How does a small protein grip the side of a helical bundle whose surface is studded with charge of both signs? The face in question mixes lysines and arginines with glutamates and aspartates, and leaves only small greasy patches between them. A binder has to answer each charge with its opposite, keep like charges apart, and still find enough nonpolar surface to cover. The target is a DUF465 domain-containing protein from Enterococcus, and the binder is a nanobody, a single antibody domain that reaches out with three loops, CDR1, CDR2 and CDR3. Nothing here was measured: the structures and the effects of mutations alike are computed by a prediction model.

Target sequence: MTTEFEVKMKQLHDKYGNLTLEERKAMRECLRKRYPLTFRRTESLKHDIVRLEAKRTQLELDGKHETDLSEVEKKVLEKKEAFLKLLVEVKKKEERR

Starting nanobody: QVQLQESGGGLVQAGSSLRLACAATGSTSGIYLMGWYRQAPGKQRGMVAIIRSDGAPGYADSVKGRFTISRDNAKNTVYLQMNSLKPEDTATYYCHARMWFSSSYSPGSDQYWGQGTQVTVSS

Predicted structure:
């Protein structure tokens, strides 16, 4: 059975797209060079996601923390959506150039 | 489908060093976080070190300054350099990976675990 978290995660990637490793590298360089405020924000979101994912994994390992796990998963989804929205907006700006 | 294979464990004396490696194979393009967890007998598995695909690391307090995690993106391999080993570091060390997304939609398909490698530190 697919979890609610996994369903919502797929919905985000279907809505905002998936980048290959090479596309992610190119996007990161574009952000660093051309969109420095967005770069700082996307890097901050990545760090937030890493911290939340570590907490999620530890809660899963500890077991029986369903409310805490659900709260962390919601935050992961929120941070990933914010990250993906920023990438889409930069992609649109780059296509207009 | 991602498979994780750990290597580099063994029996060493306190104060020695070891280097663990974890190679990821399969559909690896979506991996954004890899790391090491350890479990000693009678304890829960806990985080040791994690690293993003862009190289940003994180460490448990108990290993800061002694362990270093690194990543070779071309090989989809992460390494854990463990220096100044203590008997308290004795554990099974498991490789862990997380995906940005899951294409399979199975429970737990956003993460993968290796089978573990034993590290034993004698005094």
């Amino acid at each position: 059975m697919t979890t609610e978290f996994e369903v919502k995660m797929k919905q985000l990637h279907d809505k905002y797209g998936n980048l290959t490793l090479e596309e992610r590298k190119a996007m990161r360089e574009c952000l660093r060079k051309r969109y420095p405020l967005t770069f700082r924000r996307t890097e901050s979101l990545k760090h937030d996601i890493v911290r939340l994912e570590a907490k999620r994994t530890q809660l899963e390992l500890d077991g029986k923390h369903e409310t805490d796990l659900s709260e962390v998963e919601k935050k992961v989804l929120e941070k990933k959506e914010a990250f993906l929205k920023l990438l889409v907006e930069v992609k649109k700006k780059e296509e207009r150039r | 489908q991602v498979q994780l294979q750990e290597s580099g464990g063994g029996l060493v004396q306190a104060g020695s060093s070891l280097r663990l490696a974890c190679a990821a194979t399969g559909s690896t393009s979506g991996i954004y976080l890899m790391g090491w967890y350890r479990q000693a007998p009678g304890k829960q598995r806990g985080m040791v070190a994690i690293i993003r695909s862009d190289g940003a690391p994180g460490y448990a307090d108990s290993v800061k300054g002694r362990f270093t995690i690194s990543r070779d993106n071309a090989k989809n391999t992460v390494y854990l350099q463990m220096n100044s080993l203590k008997p308290e570091d004795t554990a099974t060390y498991y490789c862990h990976a997380r995906m940005w997304f899951s294409s399979s939609y199975s429970p737990g398909s956003d993460q993968y675990w290796g089978q573990g490698t034993q590290v034993t530190v004698s005094s």

Residues are numbered sequentially along each chain, not by an antibody scheme. In the starting model, the binder's Asp54 pairs with the target's Lys46, its Arg98 with Glu53 and Glu60, and its Asp110 with Arg56. Ile50 covers Val50 and Ala54 of the target, while the framework residues Tyr37 and Trp113 lie against Thr57 and Leu61.

What happens if two loops are rebuilt with p.Asp54Trp/p.Met99Ala/p.Trp100Thr/p.Ser106Tyr? In CDR2, Asp54 holds its salt bridge to Lys46. In CDR3, Trp100 lies against His13 and Lys80, Ser106 only grazes the target's first residues, and Met99 has no lasting contact. The set is predicted to be strongly deleterious, so the starting design remains the running best. The model gives no dependable pose for the mutant, so its new contacts cannot be read. One likely factor is the lost negative charge opposite Lys46, though four mutations share the blame.

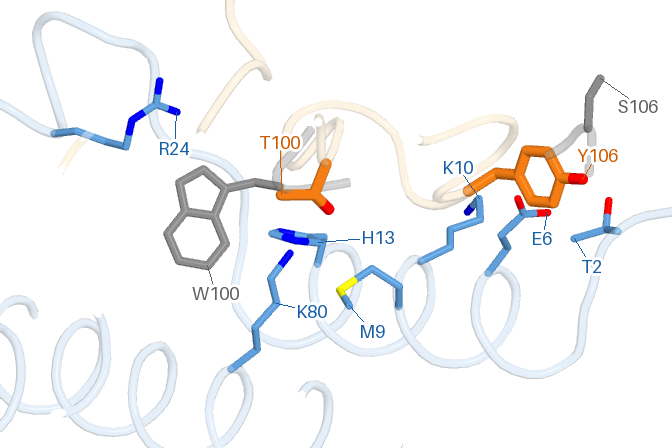
p.Ser106Tyr and p.Trp100Thr near the target's Glu6, His13, Arg24 and Lys80, with the old side chains gray, the new ones orange and the target's residues blue. Throughout, dashed lines are the polar contacts of just the one model drawn; the description keeps to bonds found in a majority of the models.

Can CDR1 and CDR2 take p.Ser29Lys/p.Ile31Val/p.Asp54Met/p.Ala56Tyr? Ser29 and Ile31, in CDR1, touch nothing steadily. Asp54 again brings the salt bridge to Lys46, and Ala56 sits lightly beside the target's His47. The calculation disfavors the combination, and the running best is unchanged. The mutant's pose is too uncertain to show what replaces the old contacts. Methionine cannot pair with a lysine as aspartate does, which may be part of the cost, but the trial does not separate the four.

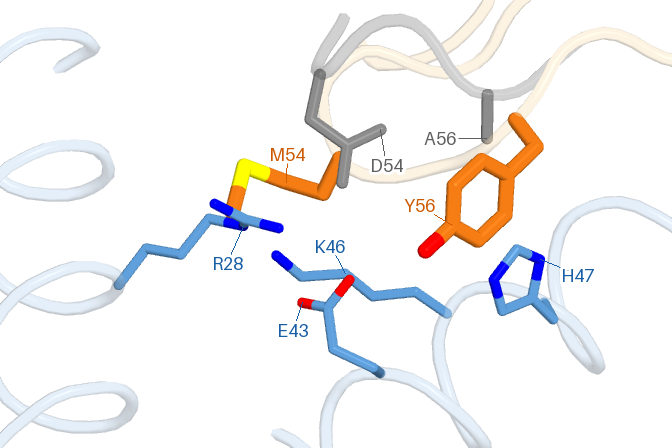
p.Asp54Met and p.Ala56Tyr near the target's Glu43, Lys46 and His47.

How much does one hydroxyl group matter? The mutation p.Tyr32Phe, in CDR1, removes only that group from a tyrosine that both hydrogen-bonds to the target's Glu53 and lies against it. Predicted binding is reduced, and Tyr32 stays. Although the new pose is unsettled, the single change makes the inference fairly direct: phenylalanine keeps the ring but cannot make the side-chain hydrogen bond to Glu53.

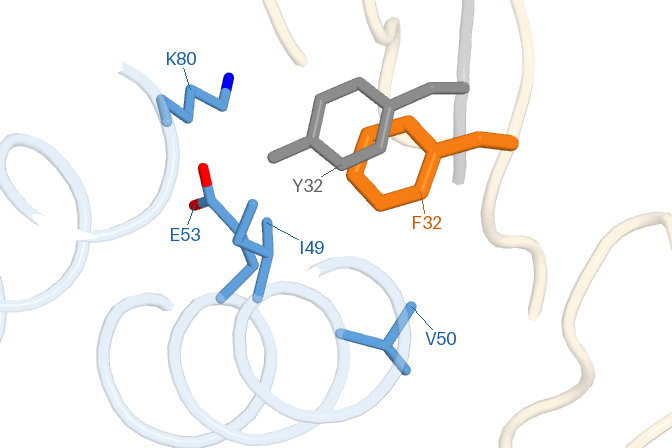
p.Tyr32Phe near the target's Ile49, Val50, Glu53 and Lys80.

What of four milder swaps at once, p.Leu33Asn/p.Arg52Thr/p.Phe101Tyr/p.Asp110Glu? Leu33 in CDR1 lies against Glu53, and Arg52 in CDR2 against Lys46 and Val50. In CDR3, Phe101 covers His13, while Asp110 pairs with Arg56 but also sits near the like-charged Glu6. The set is predicted to be neutral, and it is not carried forward. Asn33 now only brushes Glu53 and Thr52 keeps just Val50, whereas Tyr101 reaches Lys10 as well as His13 and Glu110 keeps the salt bridge to Arg56. Small losses and gains may cancel here, since the key charge pair survives.

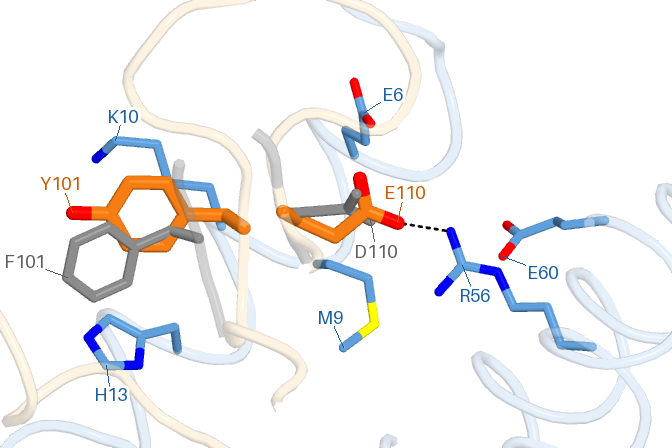
p.Phe101Tyr and p.Asp110Glu near the target's Glu6, Lys10, His13 and Arg56.

Could a ring do the work of an amide near the end of CDR3? The mutation p.Gln111His replaces a glutamine whose side chain hydrogen-bonds to the target's Glu60. It is expected to hurt, and Gln111 is retained. No trustworthy pose shows where the histidine goes. The plainest inference is that its different shape does not preserve the bond to Glu60.

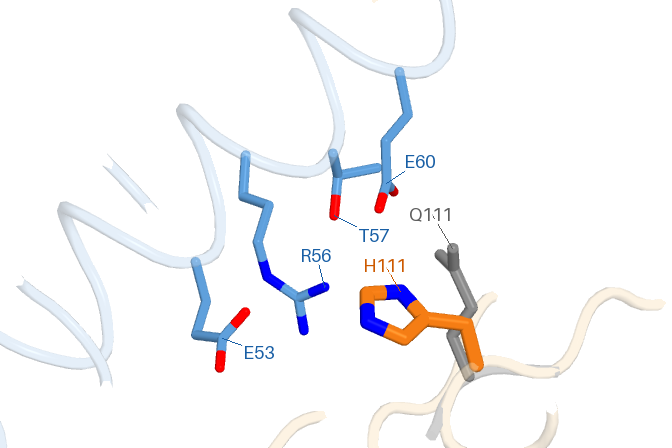
p.Gln111His near the target's Glu53, Arg56, Thr57 and Glu60.

What if both ends of the contact change, with p.Tyr32Val/p.Asp110Tyr? Tyr32 supplies the hydrogen bond to Glu53, and Asp110 the salt bridge to Arg56. The pair is predicted to be strongly deleterious, leaving the running best as it was. The mutant contacts are not resolved, but valine cannot hydrogen-bond through its side chain and tyrosine carries no charge to offer Arg56. Either loss could contribute.

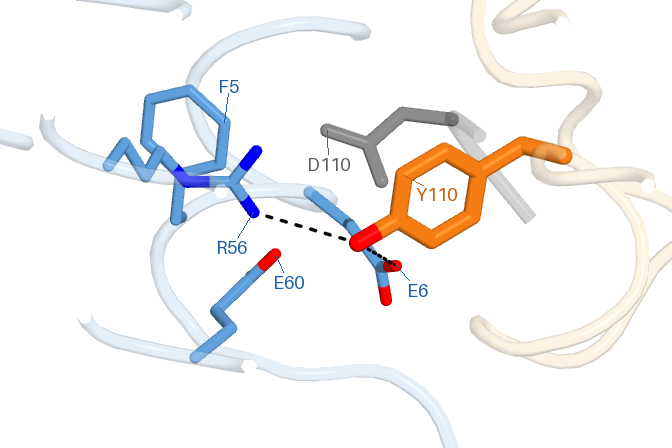
p.Asp110Tyr near the target's Phe5, Glu6, Arg56 and Glu60.

Would more bulk in CDR2 and a new charge in CDR3 suit this face? The test is p.Ile50Trp/p.Phe101Arg. Ile50 fits over Val50 and Ala54 of the target, and Phe101 lies on His13. The double mutant is disfavored by the calculation, and neither change is kept. Its pose is unreliable, so the reason stays tentative: tryptophan may simply be too large for the spot that isoleucine fills beside Val50 and Ala54.

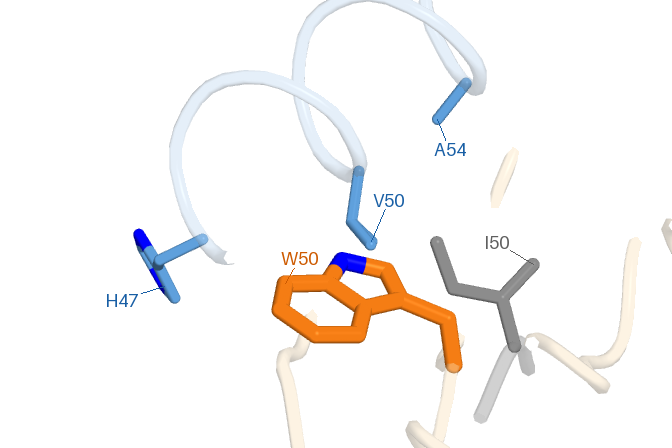
p.Ile50Trp near the target's His47, Val50 and Ala54.

Is any positive charge as good as an arginine? In p.Asp54Val/p.Arg98Lys, CDR2 gives up the partner of Lys46, and CDR3 trades an arginine that pairs with Glu53 and Glu60, hydrogen-bonds to Thr57 and lies along Arg56. Predicted binding is greatly reduced, and both original residues remain. With no firm pose to inspect, one inference is that lysine, with a single charged amine, cannot cover all the partners Arg98 serves. The lost acid at position 54 is an equally good suspect.

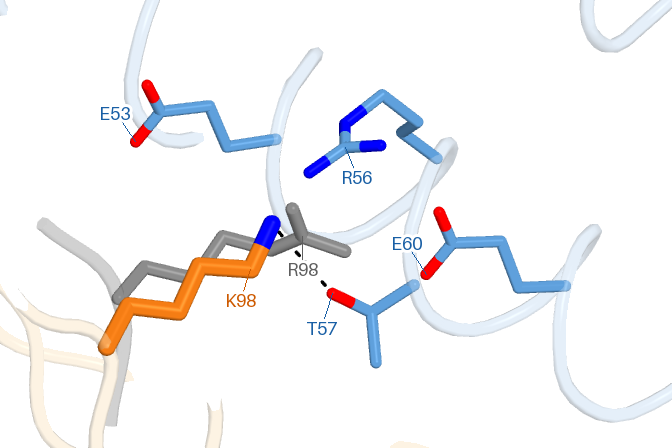
p.Arg98Lys near the target's Glu53, Arg56, Thr57 and Glu60.

What does p.Ile50Arg/p.Trp100Phe/p.Ser109Thr/p.Asp110Asn do to the same surface? Ile50 covers Val50 and Ala54, Trp100 lies against His13 and Lys80, and Asp110 pairs with Arg56; Ser109 makes no steady contact. The calculation strongly disfavors the set, and none of it is adopted. The pose is again undetermined. Asparagine has lost the charge that pairs with Arg56, and arginine is a poor match for a greasy patch, but the trial cannot weigh one against the other.

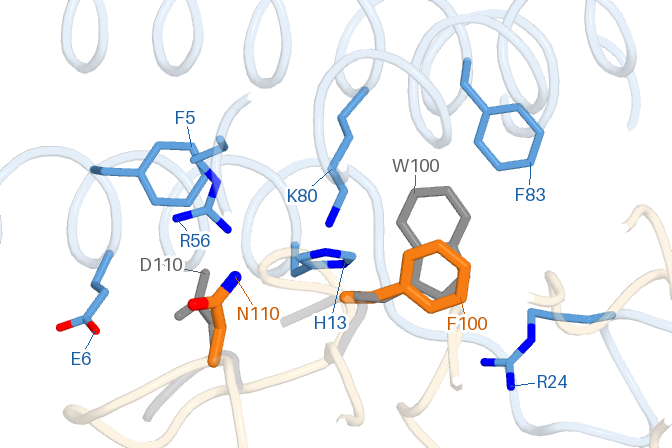
p.Trp100Phe and p.Asp110Asn near the target's Glu6, His13, Arg56 and Lys80.

Does the ring at position 101 earn its place? The mutation p.Phe101Thr takes away the CDR3 side chain that lies on the target's His13. Predicted binding is unchanged, so the running best keeps its phenylalanine. Thr101 makes no steady contact at all, which suggests that the ring's touch on His13 adds little in this design.

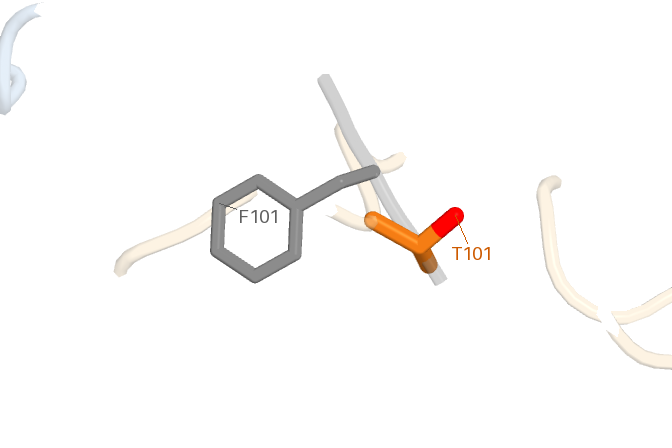
p.Phe101Thr, with no target residue close enough to be drawn.

Can an aromatic side chain be added in CDR2 while another is trimmed in CDR3? In p.Ser53Phe/p.Trp100Tyr, Ser53 starts with no steady contact, and Trp100 lies against His13 and Lys80. The pair is predicted to be beneficial, and both mutations enter the running best. Phe53 now covers the target's Leu21, a greasy match that plausibly helps. Tyr100 makes only light contact with Met9, Arg24 and Lys80, and Asp110 no longer sits close to Glu6. How the two mutations share the gain is unknown.

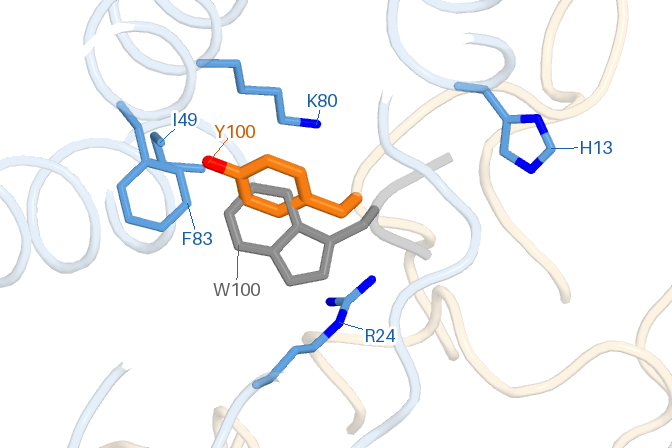
p.Trp100Tyr near the target's His13, Arg24, Ile49, Lys80 and Phe83.

From this new running best, what follows from p.Ser29Gln/p.Phe53Thr/p.Asp110Glu/p.Gln111Arg? The backbone of Ser29 hydrogen-bonds to Arg24, Phe53 covers Leu21, Asp110 pairs with Arg56, and Gln111 hydrogen-bonds to Glu60. The combination is expected to hurt badly, and it is dropped. The mutant pose cannot be trusted in detail. Threonine is too small to replace the greasy cover of phenylalanine on Leu21, which may explain some of the fall, but the other changes cannot be cleared.

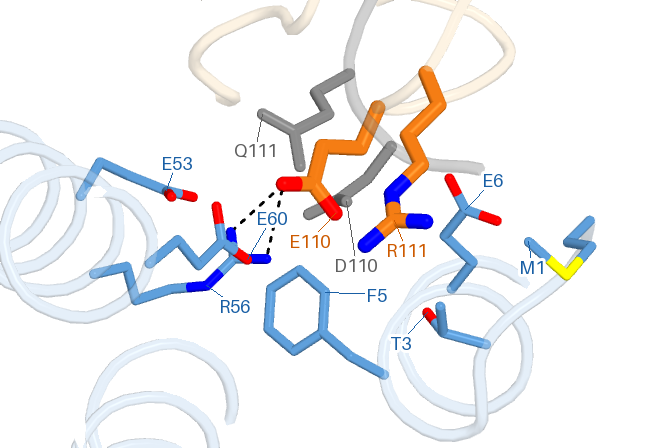
p.Asp110Glu and p.Gln111Arg near the target's Glu6, Glu53, Arg56 and Glu60.

How does the design respond to new charges in p.Ser29Glu/p.Tyr32Asp/p.Ser104Gln/p.Gly108Lys? The Ser29 backbone bonds to Arg24, Tyr32 hydrogen-bonds to Glu53, Ser104 grazes Glu6, and Gly108 is free of steady contact. Predicted binding is improved, and all four mutations are carried forward. Asp32 forms a salt bridge with the target's Lys80, a likely gain that could repay the lost bond to Glu53. Glu29 and Gln104 hold nothing steadily, and Lys108 barely meets Met1. Elsewhere, Met47 now covers Ala54, and Phe101 moves from His13 to Glu6. The credit belongs to the group.

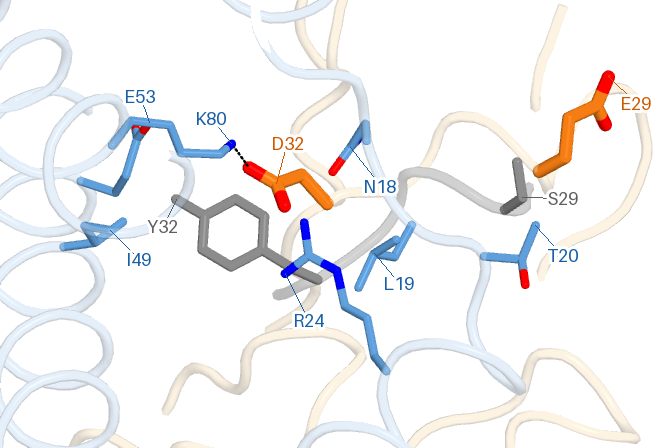
p.Tyr32Asp and p.Ser29Glu near the target's Arg24, Ile49, Glu53 and Lys80.

Is there room for one more acid in CDR1? The mutation p.Gly30Asp alters a glycine that has no steady contact with the target. It is predicted to be deleterious, and Gly30 stays. Asp30 makes no steady contact either, so the contacts do not explain the loss. Crowding a third negative charge beside Glu29 and Asp32 is one possibility.

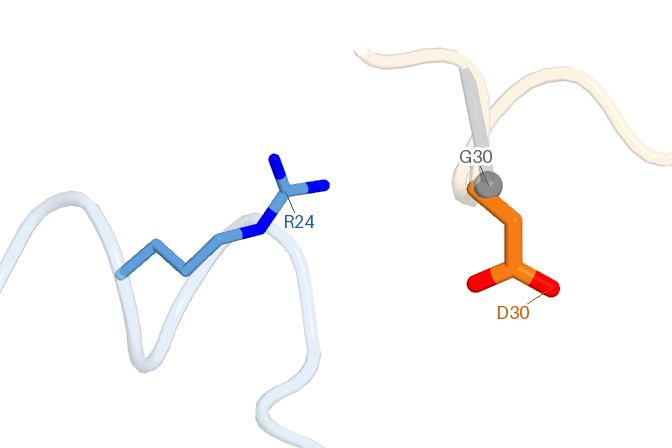
p.Gly30Asp near the target's Arg24.

What does a slightly larger greasy side chain do in CDR2? In p.Ala56Val, the starting alanine lies against Lys46. The mutation is favored by the calculation and joins the running best. Val56 reaches His47 as well as Lys46, and this extra nonpolar cover is the likely reason. The gain comes even though Arg98 loses its salt bridge to Glu53.

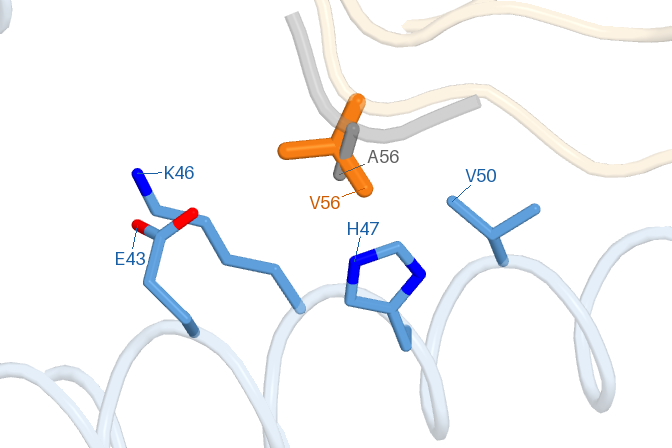
p.Ala56Val near the target's Glu43, Lys46, His47 and Val50.

Can the middle of CDR3 also take a greasy residue? The mutation p.Ser102Ile replaces a serine that brushes Lys10, His13 and Asp14. Predicted binding is reduced, and Ser102 is kept. Ile102 holds no steady contact, and the neighboring backbone hydrogen bonds from Phe101 to His13 and from Ser103 to Asp14 disappear. Arg98 regains Glu53 and Tyr100 settles on Arg24, evidently without making up the difference. A bulky, nonpolar side chain seems a poor fit among these polar neighbors.

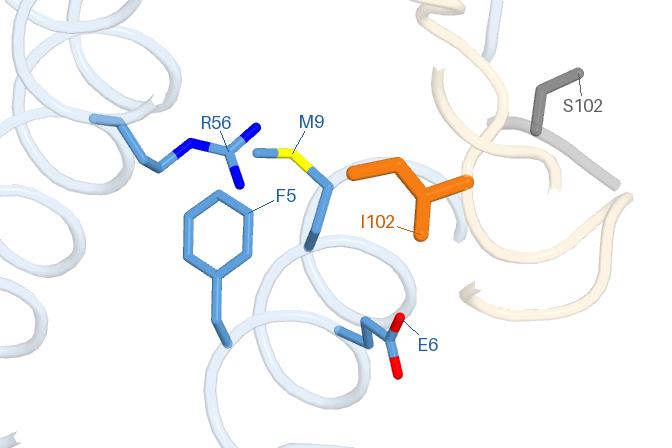
p.Ser102Ile near the target's Phe5, Glu6, Met9 and Arg56.

Is it better to remove a positive charge that faces other positive charges? In p.Arg52Gln/p.Val56Ala, Arg52 lies against Lys46 and Val50 but sits close to the like charges of Arg24, Lys46 and Lys80, while Val56 covers Lys46 and His47. The double mutant is predicted to be deleterious, and neither change is kept. Gln52 keeps only Val50, and Ala56 merely grazes Lys46 and Val50. Asp32 gains a salt bridge with Arg24, and Arg98 one with Glu53. Since valine alone improved on alanine at position 56, its loss probably accounts for at least part of the drop; the share of Arg52 is open.

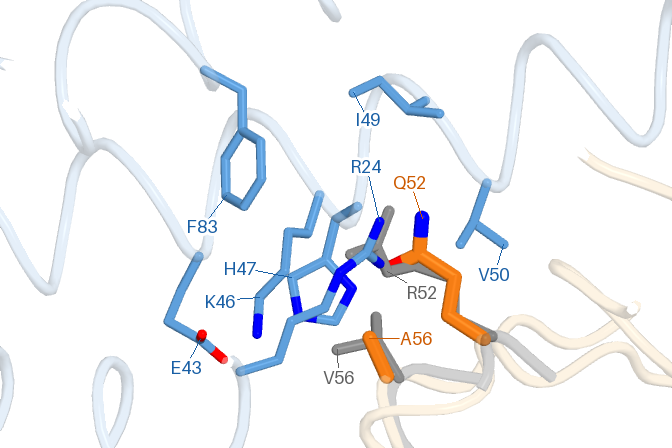
p.Arg52Gln and p.Val56Ala near the target's Arg24, Lys46, His47 and Val50.

The overall best is therefore the design carrying p.Ser29Glu/p.Tyr32Asp/p.Ser53Phe/p.Ala56Val/p.Trp100Tyr/p.Ser104Gln/p.Gly108Lys. It is predicted to be a large improvement on the start, with moderate confidence in its modelled interface.

Final nanobody: QVQLQESGGGLVQAGSSLRLACAATGSTEGIDLMGWYRQAPGKQRGMVAIIRFDGVPGYADSVKGRFTISRDNAKNTVYLQMNSLKPEDTATYYCHARMYFSSQYSPKSDQYWGQGTQVTVSS

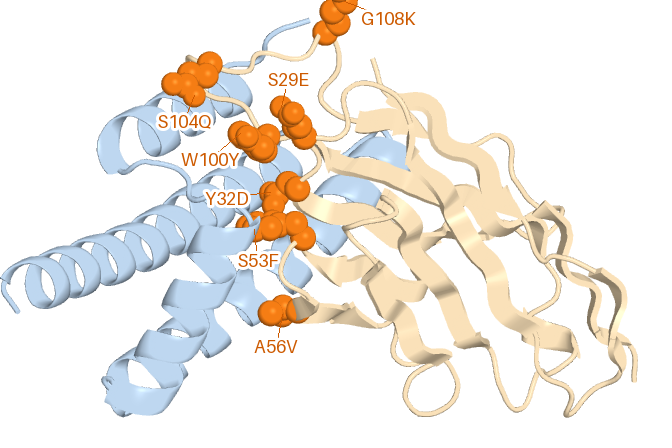
The whole final complex, with the target pale blue, the binder pale orange and the side chains that differ from the start shown as orange spheres.

What, then, does this target want from a binder? The predictions favor acids facing its basic residues. Asp54 opposite Lys46 is the most consistent case, since every set that removes it loses, although it is never tested alone. An acid at position 110 suits Arg56: the uncharged replacements appear only in losing sets, while glutamate appears in one neutral set and one losing set. At position 32 a polar or charged group seems to be needed, because phenylalanine alone hurts and aspartate, facing Lys80, belongs to a winning group. Gln111 is best kept for Glu60, and Arg98 looks valuable, though only lysine is tried there, alongside another loss.

The greasy spots want side chains of the right size. Ile50 suits Val50 and Ala54, with tryptophan and arginine found only in losing sets. Phe53 is favored over Leu21, and valine beats alanine at position 56. Tyrosine at position 100 is supported only together with Phe53. Position 101 is more forgiving, since threonine there is neutral. The predictions advise against isoleucine at position 102 and aspartate at position 30, and against giving up a charge pair merely to add bulk.